Variants of a nanobody against a DUF952 domain-containing protein

The target was a DUF952 domain-containing protein from Tistrella: MSDITDRPAQAGEDKGWIFHFAEAARWAAANPGAYRGGRLCETDGFIHCSTAGQLAETARLHLKGRDDLLLLTIDVRRLGALLRWEPSRGGQLFPHIYGPLPSVAVVRTDPLPLGPDGLHIFPAHAGADGAGA

The starting nanobody, numbered sequentially rather than by an antibody scheme, was: QVQLVESGGALVQPGGSLRLSCAASGFLSDKDLIRWYRQAPGKEREWVATIIFSMDVTAYEDSVKGRFTISRDDARNTVYLQMNSLKPEDTAVYYCAKGDGSYYYTEEDLSWGQGTQVTVSS

The two are predicted to dock like this:
Amino acid sequence: MSDITDRPAQAGEDKGWIFHFAEAARWAAANPGAYRGGRLCETDGFIHCSTAGQLAETARLHLKGRDDLLLLTIDVRRLGALLRWEPSRGGQLFPHIYGPLPSVAVVRTDPLPLGPDGLHIFPAHAGADGAGA
Amino acid sequence: QVQLVESGGALVQPGGSLRLSCAASGFLSDKDLIRWYRQAPGKEREWVATIIFSMDVTAYEDSVKGRFTISRDDARNTVYLQMNSLKPEDTAVYYCAKGDGSYYYTEEDLSWGQGTQVTVSS
Repeated sequence: MSDITDRPAQAGEDKGWIFHFAEAARWAAANPGAYRGGRLCETDGFIHCSTAGQLAETARLHLKGRDDLLLLTIDVRRLGALLRWEPSRGGQLFPHIYGPLPSVAVVRTDPLPLGPDGLHIFPAHAGADGAGA
Repeated sequence: QVQLVESGGALVQPGGSLRLSCAASGFLSDKDLIRWYRQAPGKEREWVATIIFSMDVTAYEDSVKGRFTISRDDARNTVYLQMNSLKPEDTAVYYCAKGDGSYYYTEEDLSWGQGTQVTVSS
């Protein structure tokens, strides 16, 4: 089986950001540097993340109706060997963080509210060019 | 930088109640969070409770769940920690700390108050 953990840093590399859907209560309870993701992440042994282009579909398929979420913006340059790119939904490579999330890697957190259609509203910086407010 | 001042610490008997205040001298953004920590003599500082302003979400360390309640008063720019059913093991200096969720969140990035002493003894 080929090693895919050294995937070229082309997806989202202009900003070097990946994203994680965090339960706000679990994030609130974690001391800095101790966050390990939610229940699925603990079961799988890594924190599930997404590129900007993967966010909307991931939220629609797996997080529909959830109003208890924060979006964590994470700097891949602060992850080192913790970051692996692995095949998942549809054979796409998804970023996975193997270990507790280093607090220095968290760029910002944002509430992830539901719109009137029941789909999540993402902050502007989660788009390709990050046009300001 | 926002400055935080804790108050309300006192000597109380076991089973008693106290309300601590964490007053901010500047604007608290909807993106901010406030955490309470405590440190008993000779021990490491430990997390007690958090409130995340943008979602009004609270979380508590297991030993205080059901006894402590964190809340905020936007008009007074203040966060409270209501402590009920106090036990001798709750004796500590209590600190509030503010995190900025916009760009960084580490203990080194928190803005800390000076602390208030809570003593629970018979």

All structures and changes in binding described here were computed, and none was measured.

The first candidate, I52F+Y105P, was predicted to be a far weaker binder than the starting design, which remained the reference. In the binder, I52 of CDR2 had rested against target A28, while Y105 of CDR3 had only grazed the target. The variant could not be placed reliably, so crowding by the phenyl ring could not be distinguished from distortion of the loop by proline.

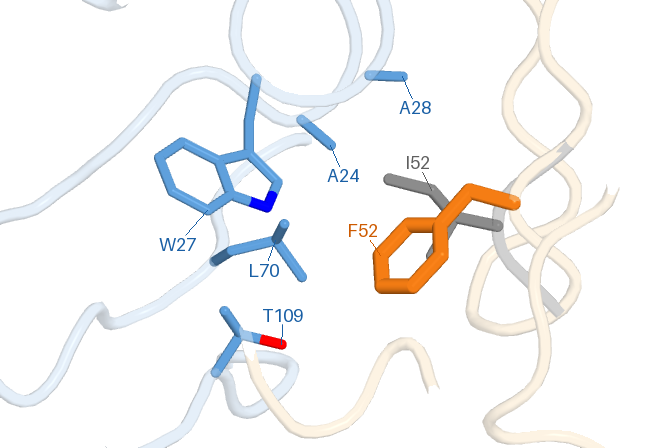
I52F near target A24, W27 and A28, with the old side chain in gray, the new in orange and target residues in blue. The close-ups each come from a single predicted structure, whose polar contacts are dashed; the text follows the consensus of the predictions, so the two can differ.

Y105R alone was predicted to be beneficial and became the reference. Whereas tyrosine had brushed target P32, S103 and V106, arginine lay against V104 and hydrogen bonded through its backbone to S103. Elsewhere, binder Y103 gained contact with target V106, and binder K31 no longer sat near the like-charged target R108, although binder G101 lost its backbone pairing with target T109. The flexible arginine may have let CDR3 settle more favorably.

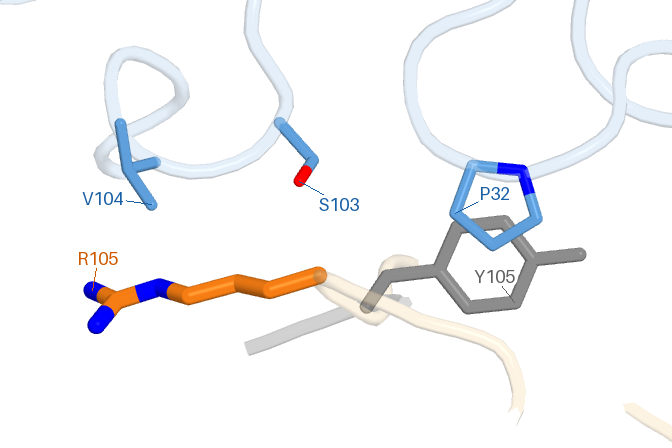
Y105R beside target P32, S103 and V104, with the old binder laid onto the new pose.

M55V was expected to weaken binding and was not retained. The CDR2 methionine had stretched across target A24, D68, L69, L70 and P111, of which valine reached only L70 and P111. A short side chain branching close to the backbone probably suited this broad, largely nonpolar patch poorly.

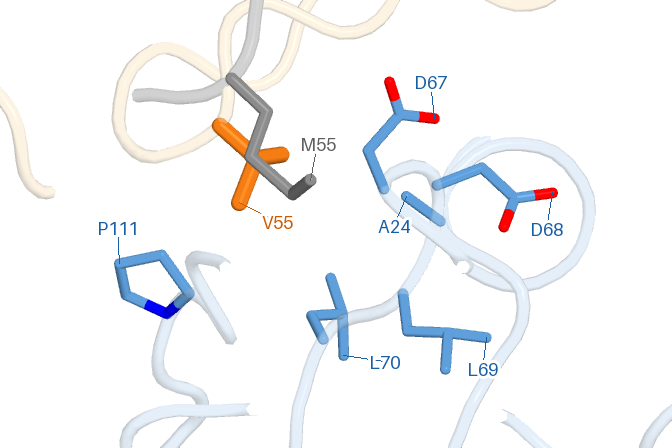
M55V among target A24, D68, L69, L70 and P111.

The combination R35M+M55L+A59V was predicted to be strongly deleterious and gave no dependable complex. R35 in the binder's CDR1 had hydrogen bonded to target N31 and the backbone of A28 and A30, a role that methionine cannot fill. Binder A59 had fitted against target A28 and A29, where valine may have lacked room. No single mutation could be held responsible.

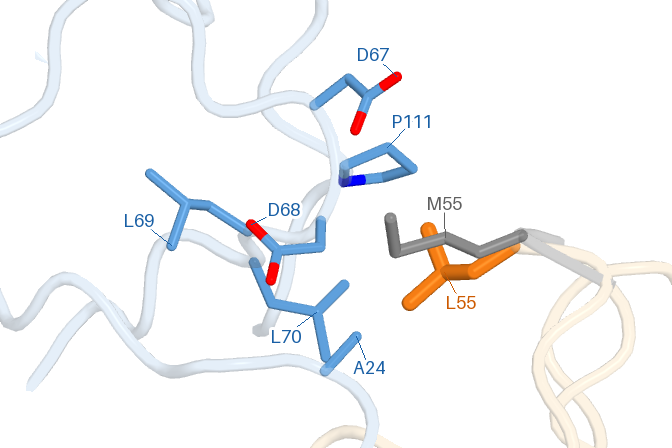
M55L laid onto the reference pose, near target A24, L69, L70 and P111.

For Y104G the prediction was neutral, and the reference was kept. The CDR3 tyrosine had leaned on target P32, whereas glycine merely skirted S103 and V106. The backbone pairing of binder G101 with target T109 returned, but so did the proximity of binder K31 to target R108. The ring appeared dispensable, perhaps because gains and losses balanced.

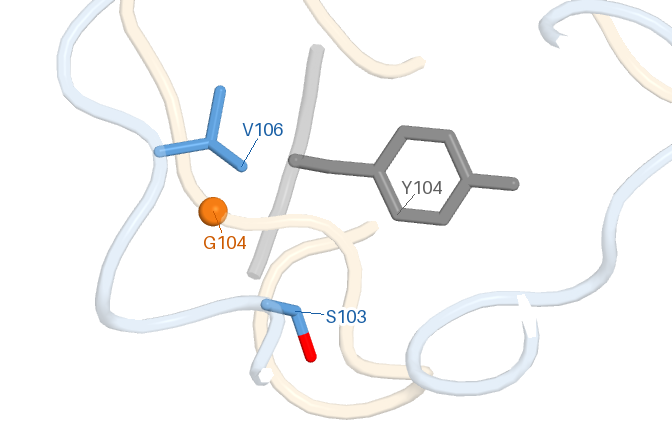
Y104G beside target S103 and V106, with the old binder laid onto the new pose.

M55R+E108S was expected to be a much weaker binder, and its position on the target was uncertain. Binder E108 had made no persistent contact, while the mutation at 55 introduced a charge where methionine had covered target L69, L70 and their neighbors. The cost of burying that charge was a plausible cause, though it was not tested separately.

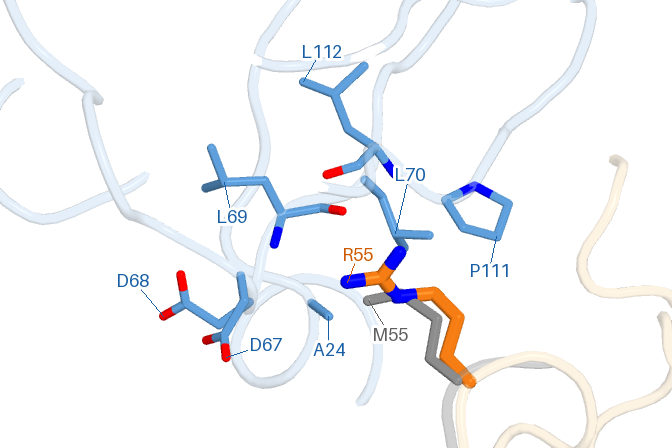
M55R laid onto the reference pose, near target D67, D68, L69 and L70.

S54Y+M55F+T58I was also predicted to be highly deleterious. Binder S54 and T58 had only lightly touched target P111 and A25, respectively. Adjacent aromatic rings at 54 and 55 might have crowded the patch occupied by methionine, but no trustworthy arrangement emerged to confirm this.

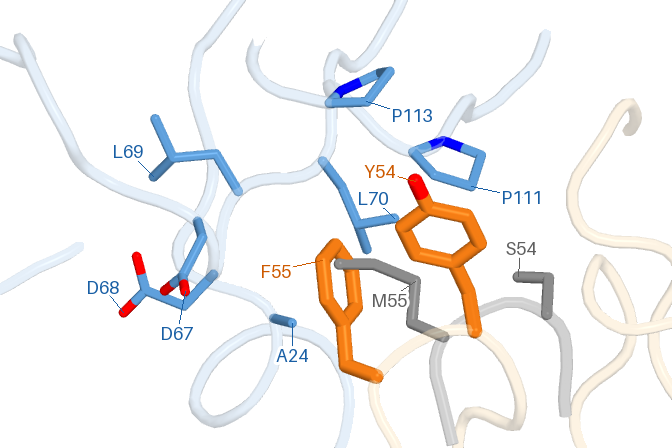
M55F and S54Y near target L69, L70, P111 and P113.

T58V+G101I was predicted to be strongly beneficial, and this candidate became the reference. Binder position 58 remained marginal to target A25. In CDR3, G101 had lacked a steady contact, but the backbone of I101 hydrogen bonded to target T109, and the neighboring S102 paired backbone to backbone with that same strand residue. Binder R105 gained contact with target V106, while binder Y103 and Y104 lost their packing. Replacing a flexible glycine may have steadied the loop along the strand, although the two mutations were not separated.

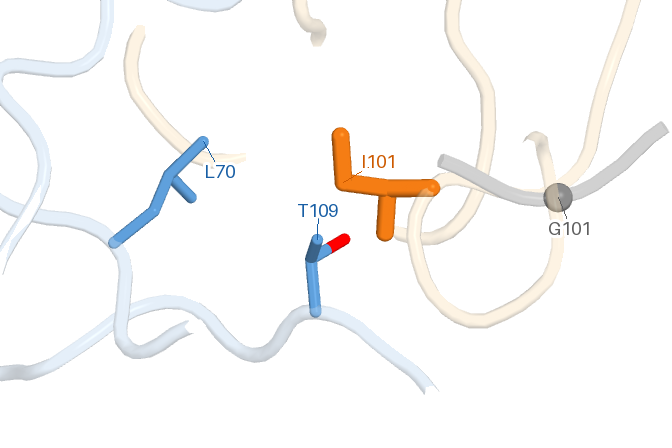
G101I beside target L70 and T109.

V58T+I101L+Y103T was expected to be a stronger binder still and was carried forward as the reference. Where isoleucine had offered a backbone hydrogen bond, L101 nestled against target L70, T109 and P111. The restored T58 stayed peripheral, and binder position 103 gave up a faint contact with target R108. Leucine, which branches farther from the backbone, may have reached the nonpolar surface more easily, but the gain could be assigned only to the whole set.

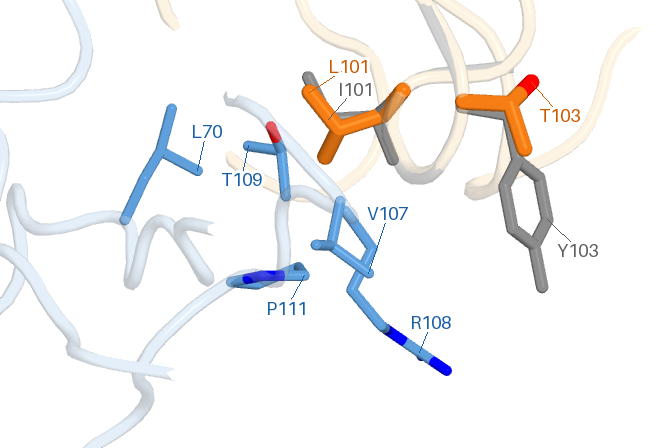
I101L and Y103T near target L70, R108, T109 and P111.

The prediction for I52L+S102T+R105H was deleterious. Binder L52 still met target A28, and binder T102 kept the strand pairing while adding contact with target R108. Histidine retained the contacts of arginine, added a hydrogen bond to the backbone of target V106 and touched V107. Binder M55 and T106 lost target P111 and P32, respectively, but with so much gained, the contacts did not clearly explain the decline.

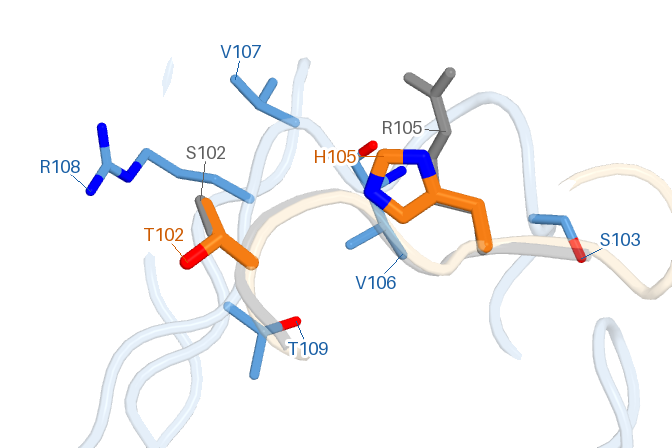
R105H and S102T beside target S103, V106, V107, R108 and T109.

M55R+L101I+R105P was expected to bind far more weakly and yielded no reliable binding mode. It altered both binder residues that had covered target L70 and P111, and put a rigid proline, which lacks an amide hydrogen, where the backbone had bonded to target S103. Any of these changes could have contributed.

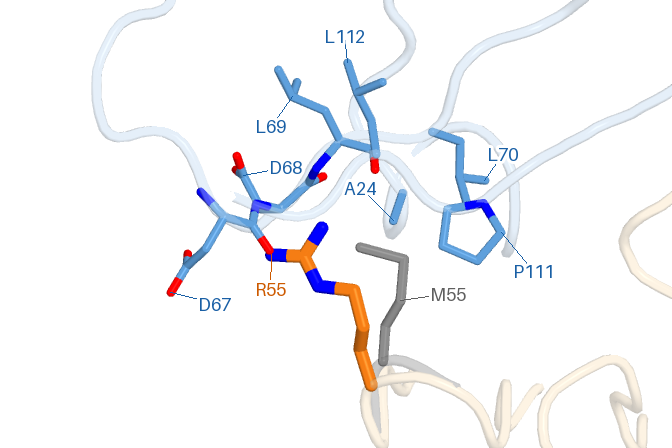
M55R laid onto the reference pose, near target L69, L70, P111 and L112.

A strongly deleterious effect was likewise predicted for R35Q+A59V+R105F, whose contacts could not be assigned with confidence. Glutamine is shorter than arginine and uncharged, and may have failed to reach the target backbone at A28 and A30. Added bulk at binder position 59, or a phenyl ring near target V106, offered other explanations.

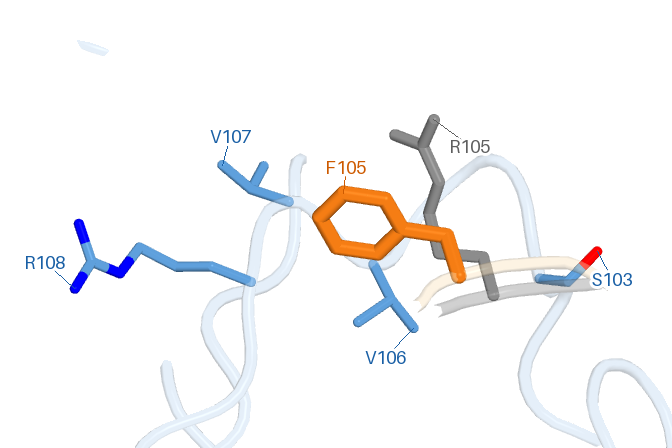
R105F near target S103, V106, V107 and R108.

I52L+M55L was predicted to be neutral and was not adopted. L52 touched target W27 as well as A28, L55 kept only target L70 from the methionine's patch, and binder S54 closed on target P111. Leucine was thus tolerated at both positions together, possibly because the new packing offset the loss.

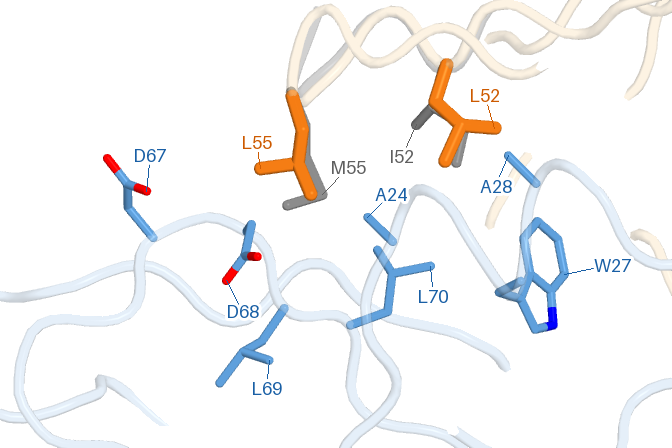
M55L and I52L among target A24, W27, A28 and L70.

With S54I, predicted binding was essentially unchanged. Isoleucine sat firmly on target P111, which serine had scarcely reached, but binder M55 and L101 both lost that residue. The mutation seemed to exchange contacts without adding much, and it was not kept.

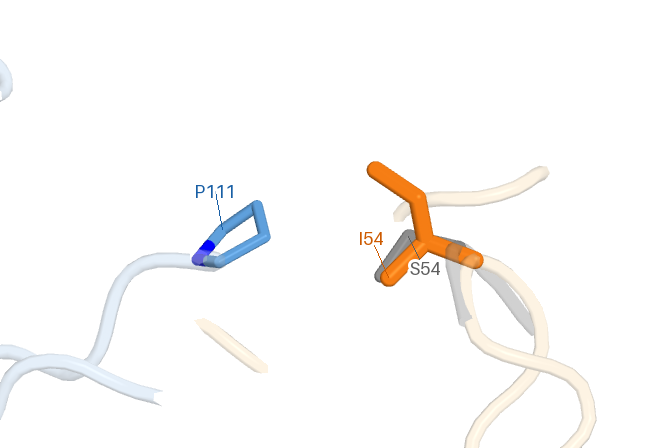
S54I beside target P111.

S54I+M55W was also expected to be neutral, leaving the reference in place. I54 again met target P111, while tryptophan lay over L69, P111 and P113 and gave up A24, D68 and L70. Binder position 55 could apparently accommodate a large ring by using a neighboring nonpolar surface.

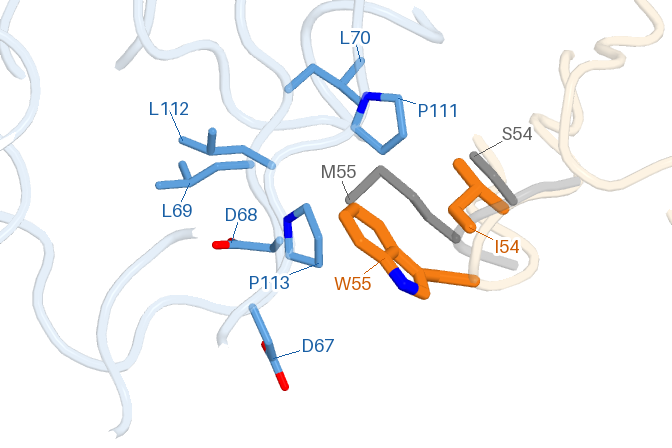
M55W and S54I near target L69, L70, P111 and P113.

T50I+I52V+S102I was predicted to be a far weaker binder. Isoleucine at 50 still touched target A28 but lacked the hydroxyl that had bonded to its backbone, and the smaller V52 hardly reached that alanine. Binder I102 kept the pairing with target T109 and added contact with R108, while binder R105 lost its bond to target S103. A looser hold around A28 was a reasonable, though unisolated, explanation.

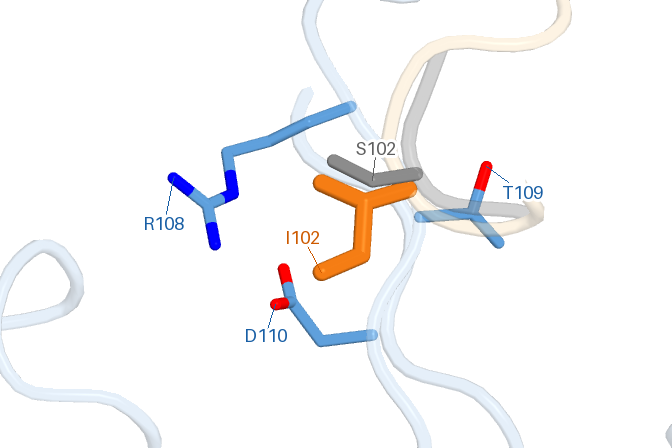
S102I beside target R108, T109 and D110.

V57Y was predicted to be deleterious. Tyrosine preserved the CDR2 valine's contacts with target A24 and A25 and extended to D68. However, binder T50 lost its hydrogen bond to target A28, binder I52 shifted from A28 to W27, and binder M55 left target A24. The larger ring appeared to displace CDR2, at a cost that new packing by binder L33 and W47 did not repay.

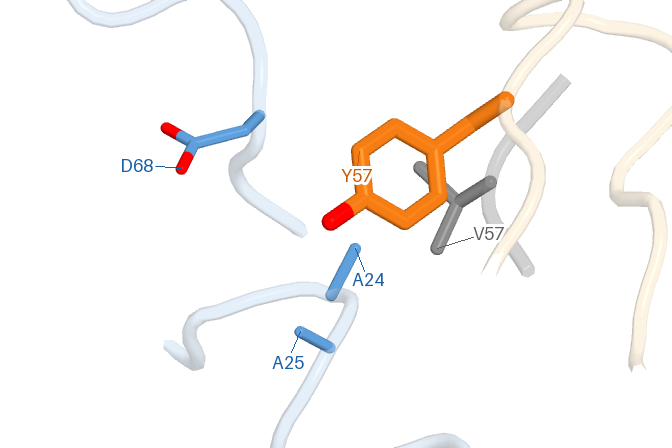
V57Y beside target A24, A25 and D68.

The best design overall was the candidate produced by V58T+I101L+Y103T, which differed from the start by G101L+Y103T+Y105R. It had a confidently modelled interface and was expected to be a far stronger binder than the starting design. Its sequence was: QVQLVESGGALVQPGGSLRLSCAASGFLSDKDLIRWYRQAPGKEREWVATIIFSMDVTAYEDSVKGRFTISRDDARNTVYLQMNSLKPEDTAVYYCAKGDLSTYRTEEDLSWGQGTQVTVSS

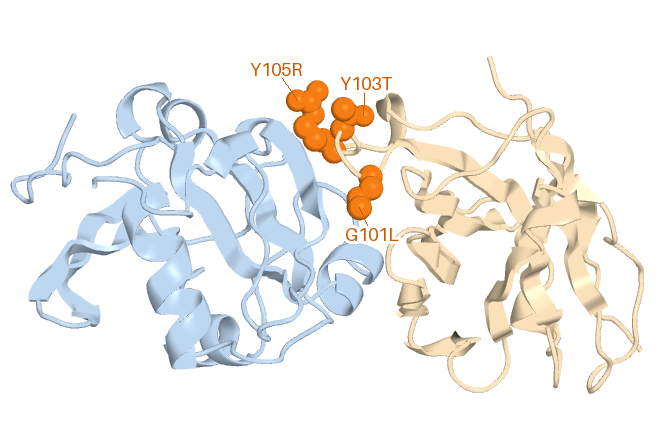
The final complex, with the target in pale blue, the binder in pale orange and the side chains that differ from the start as orange spheres.

Taken together, the predictions favored a binder that held both the target helix around A28 and the strand around T109. At the helix, binder R35 and T50 supplied hydrogen bonds to the target backbone, surrounded by nonpolar packing from W47, I52, V57 and the small A59. The target patch at L70 and P111 was best served by leucine at binder position 101 and a hydrophobic residue longer than valine at 55, where methionine sufficed and leucine or tryptophan was tolerated in combination. In CDR3, the favored arrangement had backbone hydrogen bonds from S102 to target T109 and from R105 to target S103, with arginine preferred over tyrosine at 105 and binder T106 resting on target P32.

The predictions disfavored valine at binder position 55 and tyrosine at 57. On the less certain evidence of combined mutations, they also argued against replacing R35 or T50, enlarging A59, or introducing arginine at 55 or proline at 105. Additional contacts brought no predicted benefit when they displaced those already made at target A28 or P111.